User: The target is a DUF3768 domain-containing protein from Alphaproteobacteria.

Target sequence: MTNNLEQSTNILQSQIIAALNDRLRKYGIGGRIMMTQRIAALQQSEIHDIVQAIRSFDSFIEENDPHTEHDFGFVQIAQHSVFWKIDYYDESLSMHSPDKADPNVTVRVMTIMLADEY

Starting minibinder: MILIPLNMIRIIKNKEDLDKAVSEFRKKLKEISGDSAKDIDVRMFPLGDDEKYVFLHGPVELD

Predicted structure:
Amino acid sequence: MTNNLEQSTNILQSQIIAALNDRLRKYGIGGRIMMTQRIAALQQSEIHDIVQAIRSFDSFIEENDPHTEHDFGFVQIAQHSVFWKIDYYDESLSMHSPDKADPNVTVRVMTIMLADEY
Amino acid sequence: MILIPLNMIRIIKNKEDLDKAVSEFRKKLKEISGDSAKDIDVRMFPLGDDEKYVFLHGPVELD
């Protein structure tokens, strides 16, 4: 009985986080979208296709989305293997956000990168 | 001070490959930050039947 309240709170919190992350990924709202130098150096049509593929991404499974927060994904555009990842910072960008479910205290940043950069 | 992500991406075929990648990543975290962070994020994306990307992610505080 007591664990059901805690589990319900955790599920609601991850649903809030996923909704905030989806809004940033799909519409560019509520956070910052950054590209690595390697991504930014691609042809403009390739960057466009990458961004559109990220907006339509829906392949969330336990291996890539274990917390159901929708904060990570992968797209293949032509020969480019591309990852995107959302991170959560405090307002000063000096530490982790104190509450990633609260946009008032969170700077949400999505970074787009090539798989072979790392 | 800026908090930035440290990323490592590898192609793995089995658990031995995964364990090596995690060990390499923890070593890098210790070298950069002086401490192995507890909050290593490990994500996988299938490439085919036998291969997966593993994406290792952890925050690093820079002064």
């Amino acid at each position: 009985m007591t664990n059901n309240l805690e589990q319900s709170t955790n599920i609601l919190q991850s649903q809030i986080i996923a909704a905030l992350n989806d809004r940033l990924r799909k519409y560019g709202i509520g956070g910052r979208i950054m590209m690595t130098q390697r991504i930014a150096a691609l042809q403009q049509s390739e960057i466009h296709d990458i961004v559109q593929a990220i907006r339509s991404f829906d392949s969330f499974i336990e291996e890539n989305d274990p917390h159901t927060e929708h904060d990570f994904g992968f797209v293949q555009i032509a020969q480019h293997s591309v990852f995107w990842k959302i991170d959560y910072y405090d307002e000063s960008l000096s530490m982790h956000s104190p509450d990633k479910a609260d946009p008032n205290v969170t700077v949400r940043v999505m970074t787009i990168m090539l798989a072979d950069e790392y | 001070m800026i908090l930035i992500p440290l990323n490592m991406i590898r192609i793995i075929k089995n658990k031995e490959d995964l364990d090596k990648a995690v060990s390499e990543f923890r070593k890098k975290l210790k070298e950069i930050s002086g401490d192995s962070a507890k909050d290593i994020d490990v994500r996988m994306f299938p490439l085919g039947d036998d291969e997966k990307y593993v994406f290792l992610h952890g925050p690093v505080e820079l002064d």

All structures and outcomes here are computed predictions, not measurements, and real binding may differ.

The first step edits the binder with p.Lys52Phe + p.Tyr53Ala. What happens?

Model: In the binder's third strand, Lys52 forms a salt bridge with target Glu63, while Tyr53 lies against target Phe74, Phe83 and Ala115 and hydrogen-bonds to Ser81. Predicted binding is greatly reduced, so the starting design remains the parent. No reliable complex emerges, plausibly because a charge pair and an aromatic contact disappear together.

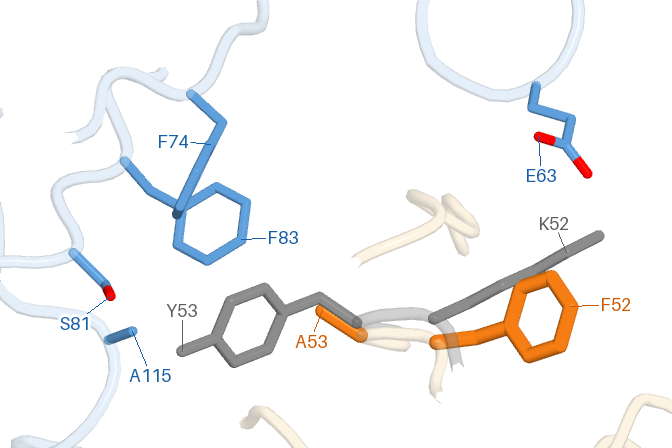
The p.Lys52Phe + p.Tyr53Ala edits near target Glu63, Phe74 and Phe83, with old side chains gray, new ones orange and target residues blue. Throughout, dashed lines are the polar contacts of just the one model drawn; the discussion ignores those that don't recur across predictions.

User: What about p.Asp41Asn + p.Phe55Ile + p.Pro59Ile?

Model: Asp41, in the second strand, pairs with target Lys85. In the third, Phe55 contacts target Phe72, Phe83, Lys85 and Met113, and Pro59 meets target His96. The calculation strongly disfavors this variant and cannot place it reliably. Losing the ring or the charge could be responsible.

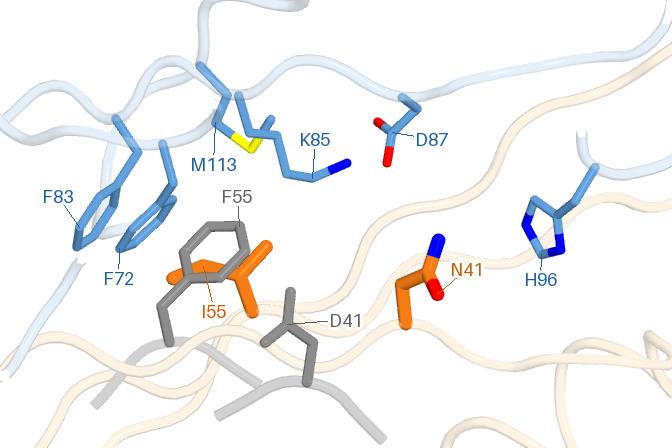
The p.Asp41Asn + p.Phe55Ile edits beside target Phe72, Phe83, Lys85 and Met113.

User: And p.Leu3Glu + p.Pro5Glu?

Model: Both lie in the first strand. Leu3 rests against target Tyr89, Met95 and His96, while Pro5 grazes target Asp87 and Tyr89. Predicted affinity decreases, and the binding geometry becomes uncertain. Carboxylates may suit neither this partly nonpolar patch nor the nearby aspartate.

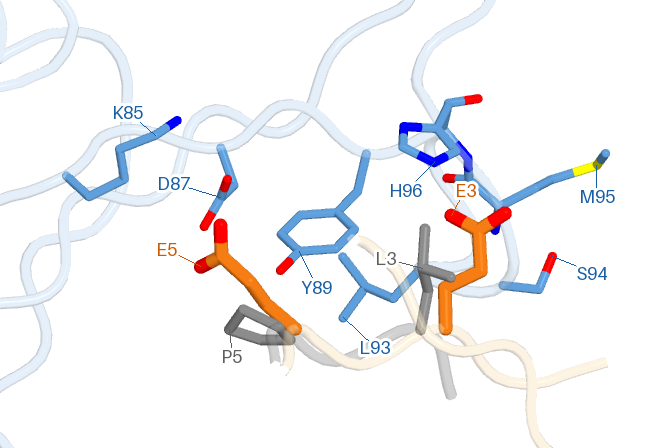
The p.Leu3Glu + p.Pro5Glu edits overlaid on the parent, near target Asp87, Tyr89 and Met95.

User: How does p.Arg43Leu + p.Met44His + p.Phe55Tyr fare?

Model: In the second strand, Arg43 forms a salt bridge with target Asp71 and touches Asn64, Pro66 and Phe72, while Met44 shares a backbone hydrogen bond with target Glu63. Phe55 covers the target's aromatic patch. The variant is predicted to bind much more weakly, with no dependable placement. The lost salt bridge or a hydroxyl in nonpolar surroundings could explain it.

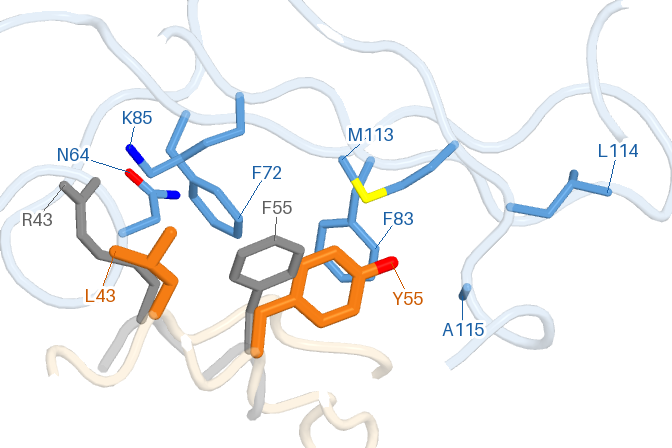
The p.Arg43Leu + p.Phe55Tyr edits overlaid on the parent, near target Asn64, Phe72 and Phe83.

User: What does p.His57Gln + p.Glu61Tyr do?

Model: In the third strand, His57 touches target Lys85 and hydrogen-bonds to Asp87, whereas Glu61 has no stable partner. Predicted binding is improved, and this becomes the parent. Gln57 hydrogen-bonds to both target Lys85 and Asp87, as suits an amide that can accept and donate. Tyr61 lies against target Tyr89, Met95 and His96, hydrogen-bonding to the last. Either edit could supply the gain.

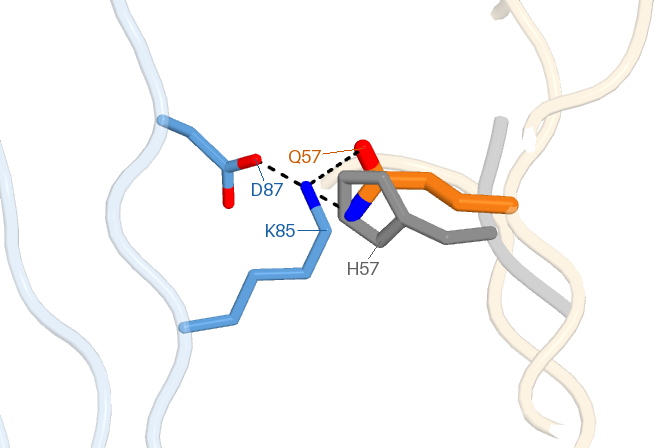
The p.His57Gln edit beside target Lys85 and Asp87.

User: What about p.Leu3Lys + p.Tyr53Pro?

Model: In this parent, Leu3 touches target Ser94 and makes a backbone hydrogen bond to Tyr89. Tyr53 still covers target Phe74, Phe83 and Ala115. Predicted affinity decreases sharply, and no convincing complex forms. Proline removes the aromatic ring and a backbone hydrogen-bond donor, so it may damage both interface and strand, though the lysine could contribute.

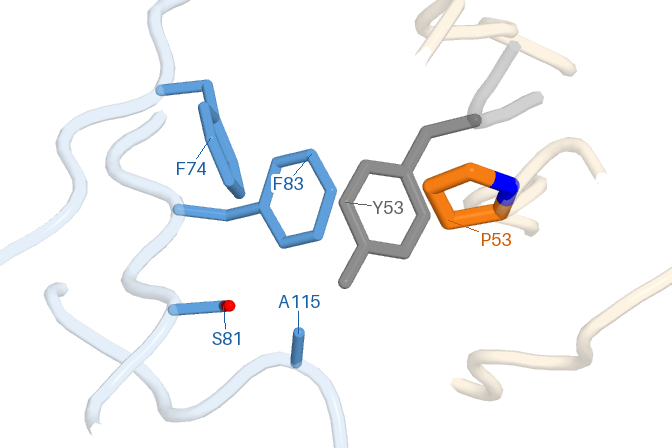
The p.Tyr53Pro edit beside target Phe74, Ser81, Phe83 and Ala115.

User: And p.Met1Ser + p.Met44Phe?

Model: Met1, at the binder's tip, only brushes target Leu93. Met44 has backbone hydrogen bonds with target Glu63 and Asn64. This step is favored by the calculation, and both edits carry forward. Phe44 rests against target Glu63, while Ser1 makes no lasting contact. The ring may add useful surface against that loop, but its effect is not isolated.

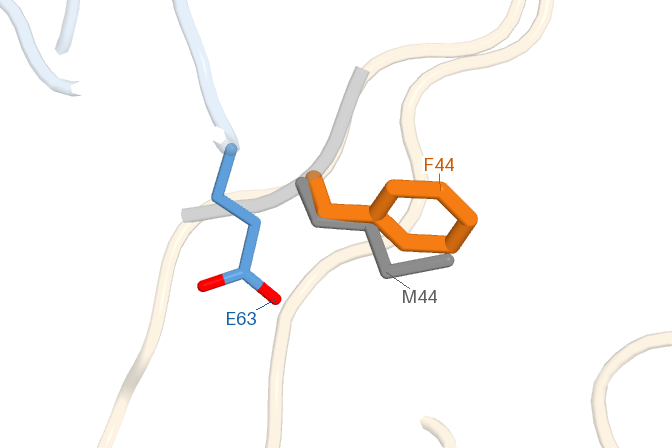
The p.Met44Phe edit beside target Glu63.

User: What follows from p.Met8Ser + p.Pro46Asn + p.Tyr53Val?

Model: First-strand Met8 grazes target Tyr118, second-strand Pro46 grazes target Ile61 and Glu63, and Tyr53 spans target Phe74, Phe83 and Ala115. The variant is predicted to bind far more weakly. Of the tyrosine's partners, Val53 keeps only Phe83, suggesting that it is too short for this patch. The other edits may add to the loss.

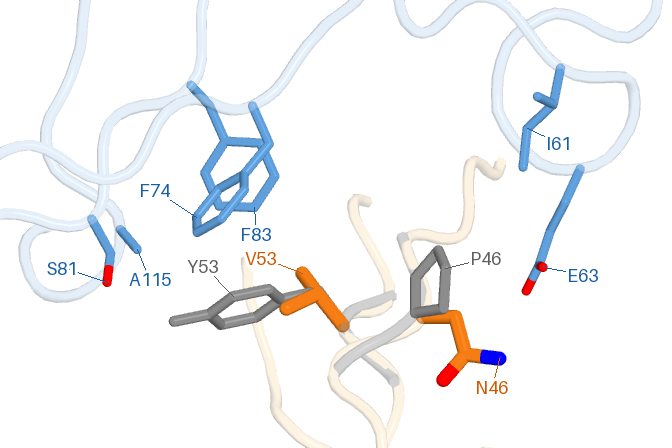
The p.Pro46Asn + p.Tyr53Val edits near target Ile61, Glu63, Phe74 and Phe83.

User: How about p.Pro5Tyr + p.Leu18Tyr?

Model: Pro5 lightly touches target Asp87 and Tyr89, and Leu18, in the binder's helix, has no stable target contact. Predicted binding is greatly reduced. Yet Tyr5 lies against target Asp87, Tyr89 and His96, with a hydrogen bond to His96. Nearby, binder Ile2 loses contacts and Leu3 gains some. These changes do not readily explain the result; Tyr18, which stays off the target, might disturb the binder's fold.

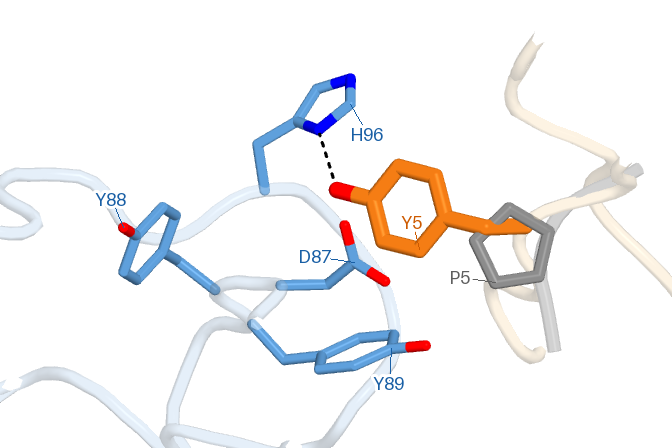
The p.Pro5Tyr edit beside target Asp87, Tyr89 and His96.

User: And p.Ala37Asp + p.Pro59Ala?

Model: Ala37 sits in a loop with no target partner, and Pro59 now only skims target His96. Predicted binding is essentially unchanged, so the parent stays. Ala59 skims the same histidine and Asp37 finds no partner, suggesting that neither position contributes much here.

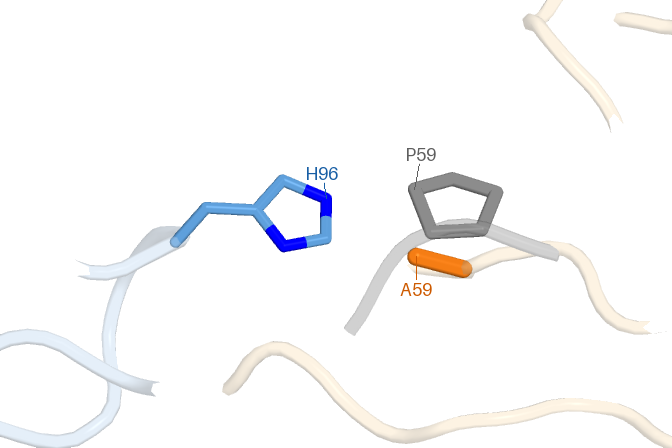
The p.Pro59Ala edit beside target His96.

User: What happens with p.Leu3Val + p.Gln57Lys + p.Tyr61Ser?

Model: Leu3 makes a backbone hydrogen bond to target Tyr89, Gln57 bridges target Lys85 and Asp87, and Tyr61 contacts target Met95 and His96. The combination is strongly disfavored by the calculation, leaving its placement uncertain. Lys57 may be repelled by target Lys85, and the smaller residues offer less packing surface.

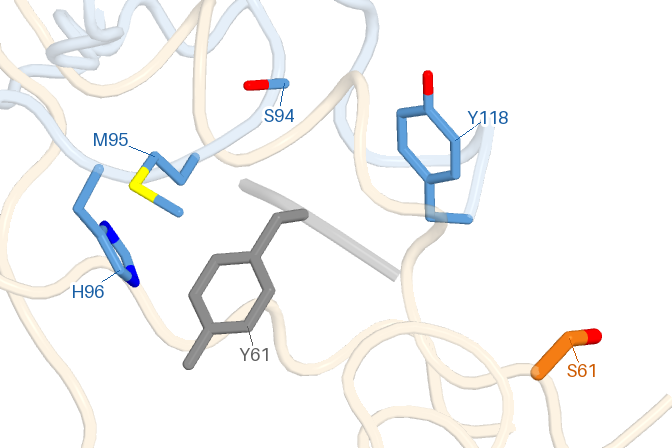
The p.Tyr61Ser edit overlaid on the parent, near target Ser94, Met95 and His96.

User: What about p.Lys52Arg + p.Tyr61His?

Model: Lys52 pairs with target Glu63, and Tyr61 rests on target Met95 and His96. Predicted affinity stays about the same, and the parent is retained. Arg52 keeps the salt bridge and His61 still meets target Met95, so preserving the charge and a ring appears sufficient here.

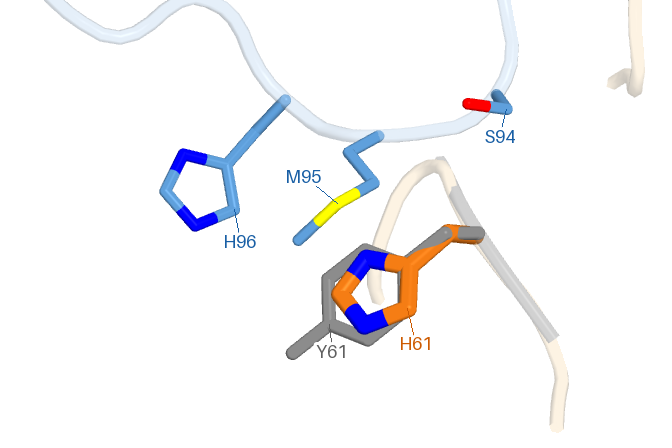
The p.Tyr61His edit beside target Ser94, Met95 and His96.

User: And p.Pro5Arg + p.Pro46Ala?

Model: Both prolines make only glancing contacts, Pro5 with target Asp87 and Tyr89, and Pro46 with target Ile61 and Glu63. Predicted affinity decreases steeply, and no trustworthy arrangement appears. Such light contacts do not explain this, although Pro46 might help hold the binder's shape, or arginine might fit poorly.

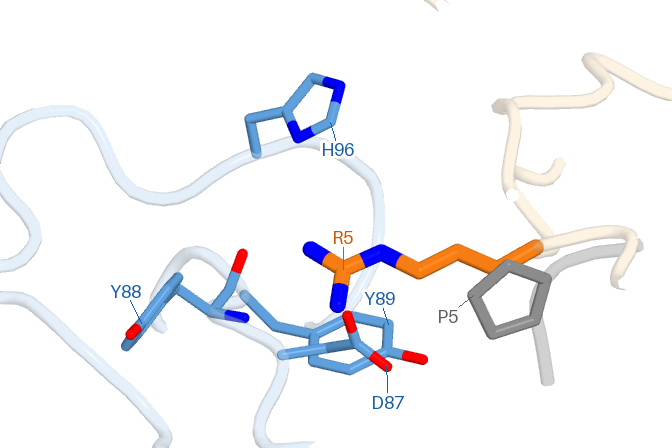
The p.Pro5Arg edit overlaid on the parent, near target Asp87, Tyr89 and His96.

User: How does p.Arg43Phe + p.Tyr53Ala fare?

Model: Arg43 pairs with target Asp71 and leans on Phe72, while Tyr53 covers target Phe74, Phe83 and Ala115. This variant is predicted to bind much more weakly, without a reliable complex. Phenylalanine cannot replace the salt bridge, and alanine cannot span the aromatic patch, so both may cost something.

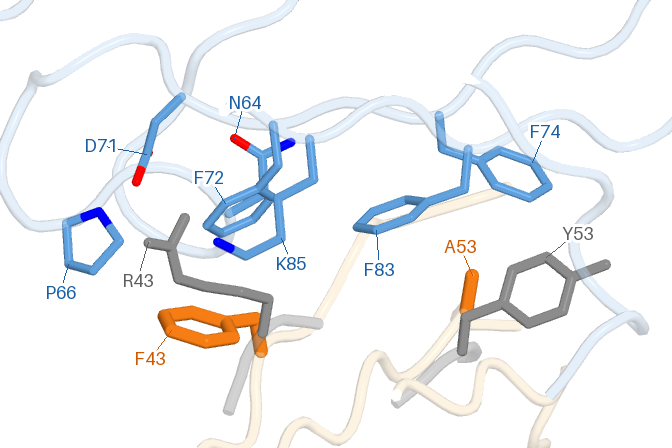
The p.Arg43Phe + p.Tyr53Ala edits near target Asp71, Phe72, Phe74 and Phe83.

User: What does p.Asn7Asp + p.Arg10Leu + p.Tyr61Phe do?

Model: In the first strand, Asn7 touches target Tyr118 and Arg10 hydrogen-bonds to that residue's backbone. Tyr61 meets target Met95 and His96. Predicted binding is severely reduced, and the new contacts are uncertain. Tyr118 ends the target chain shown, so a more negative binder surface may clash with its terminal carboxylate. The lost hydroxyl's role cannot be separated out.

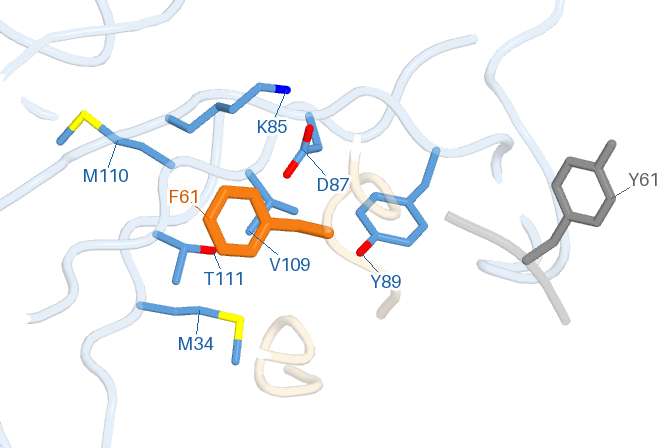
The p.Tyr61Phe edit overlaid on the parent, with target Met34, Lys85, Asp87 and Tyr89.

User: And p.Arg10Glu + p.Arg43Val + p.Phe44Val?

Model: Arg10 bonds to the backbone of target Tyr118, Arg43 engages target Asp71 and Phe72, and Phe44 lies against target Glu63. The calculation heavily disfavors this step and settles on no clear placement. Removing both arginines while adding a glutamate probably suits these acidic sites poorly, and valine offers less surface than the ring.

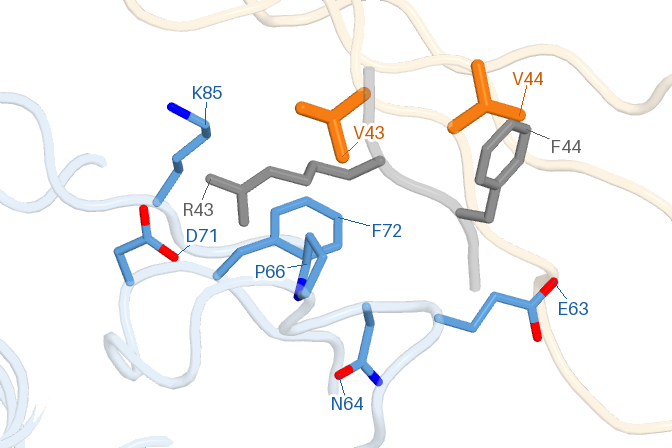
The p.Arg43Val + p.Phe44Val edits overlaid on the parent, near target Glu63, Asp71 and Phe72.

User: What about p.Pro5Tyr + p.Ser23Ala + p.Phe45Val?

Model: Pro5 brushes target Asp87 and Tyr89, Ser23 sits in the helix without a target partner, and second-strand Phe45 contacts target Asn64, Phe74 and Phe83. The variant is predicted to bind more tightly and becomes the parent. Val45 fits against target Phe72, Phe74 and Phe83, Tyr5 again engages target Asp87, Tyr89 and His96, and Ala23 stays off the interface.

The same tyrosine, with a similar shift of contacts from binder Ile2 to Leu3, accompanies a large loss when paired with p.Leu18Tyr. The companion edits therefore seem decisive: Tyr18 may be harmful, while Val45 may fit better or Ala23 may steady the helix.

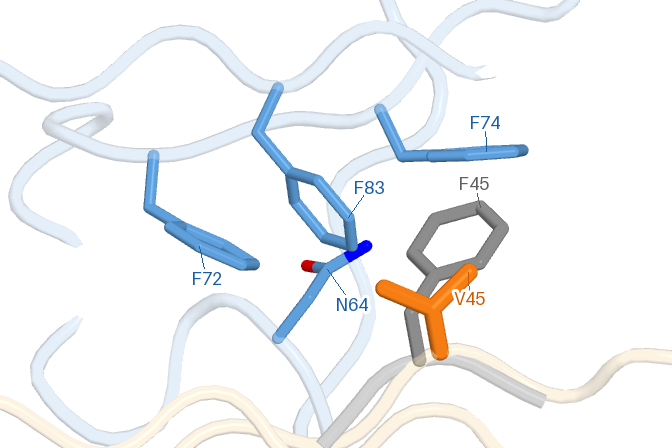
The p.Phe45Val edit beside target Asn64, Phe72, Phe74 and Phe83.

User: How about p.Lys30Gln + p.Asp63Asn?

Model: Neither Lys30, in the helix, nor Asp63, at the binder's end, has a lasting target contact. Predicted affinity decreases greatly, so the parent stays. The variant cannot be placed reliably, and the interface contacts offer no explanation.

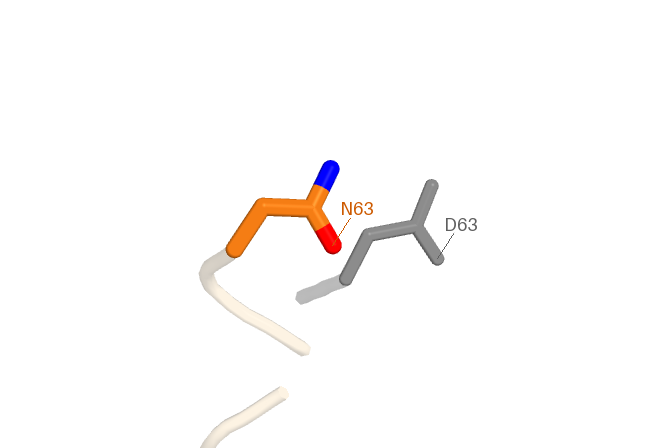
The p.Asp63Asn edit overlaid on the parent, with no target residue close enough to draw.

User: Which design comes out best overall?

Model: The best carries p.Met1Ser + p.Pro5Tyr + p.Ser23Ala + p.Met44Phe + p.Phe45Val + p.His57Gln + p.Glu61Tyr. It is predicted to bind far more tightly than the start, with a confidently modelled interface.

Final sequence: SILIYLNMIRIIKNKEDLDKAVAEFRKKLKEISGDSAKDIDVRFVPLGDDEKYVFLQGPVYLD

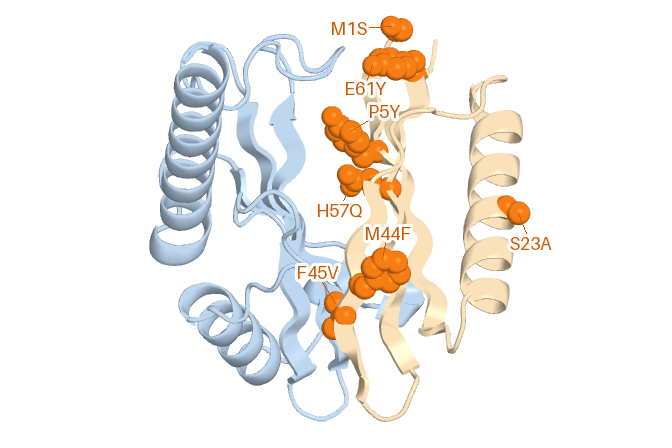
The whole final complex, with the target pale blue, the binder pale orange and side chains that differ from the start as orange spheres.

User: What does this target want from a binder?

Model: The predictions favor strands that lay nonpolar side chains over target Phe72, Phe74, Phe83, Met113 and Ala115. The binder supplies aromatic rings at 53 and 55, supported by Ile9 and Val45.

Around that center, they favor complementary polar groups: a positive residue at 52 for target Glu63, Arg43 for target Asp71, Asp41 for target Lys85, Gln57 for target Lys85 and Asp87, and Arg10 for the backbone of target Tyr118. Binder Leu3, Tyr5 and a tyrosine or histidine at 61 cover the region around target Tyr89, Met95 and His96.

They disfavor variants that lose the ring at 53, replace Phe55, remove the arginines at 10 or 43, or put charges at 3 or 5. Because every step combines edits, these preferences are inferences. Positions away from the interface also deserve caution, since changes there alone can greatly reduce predicted binding.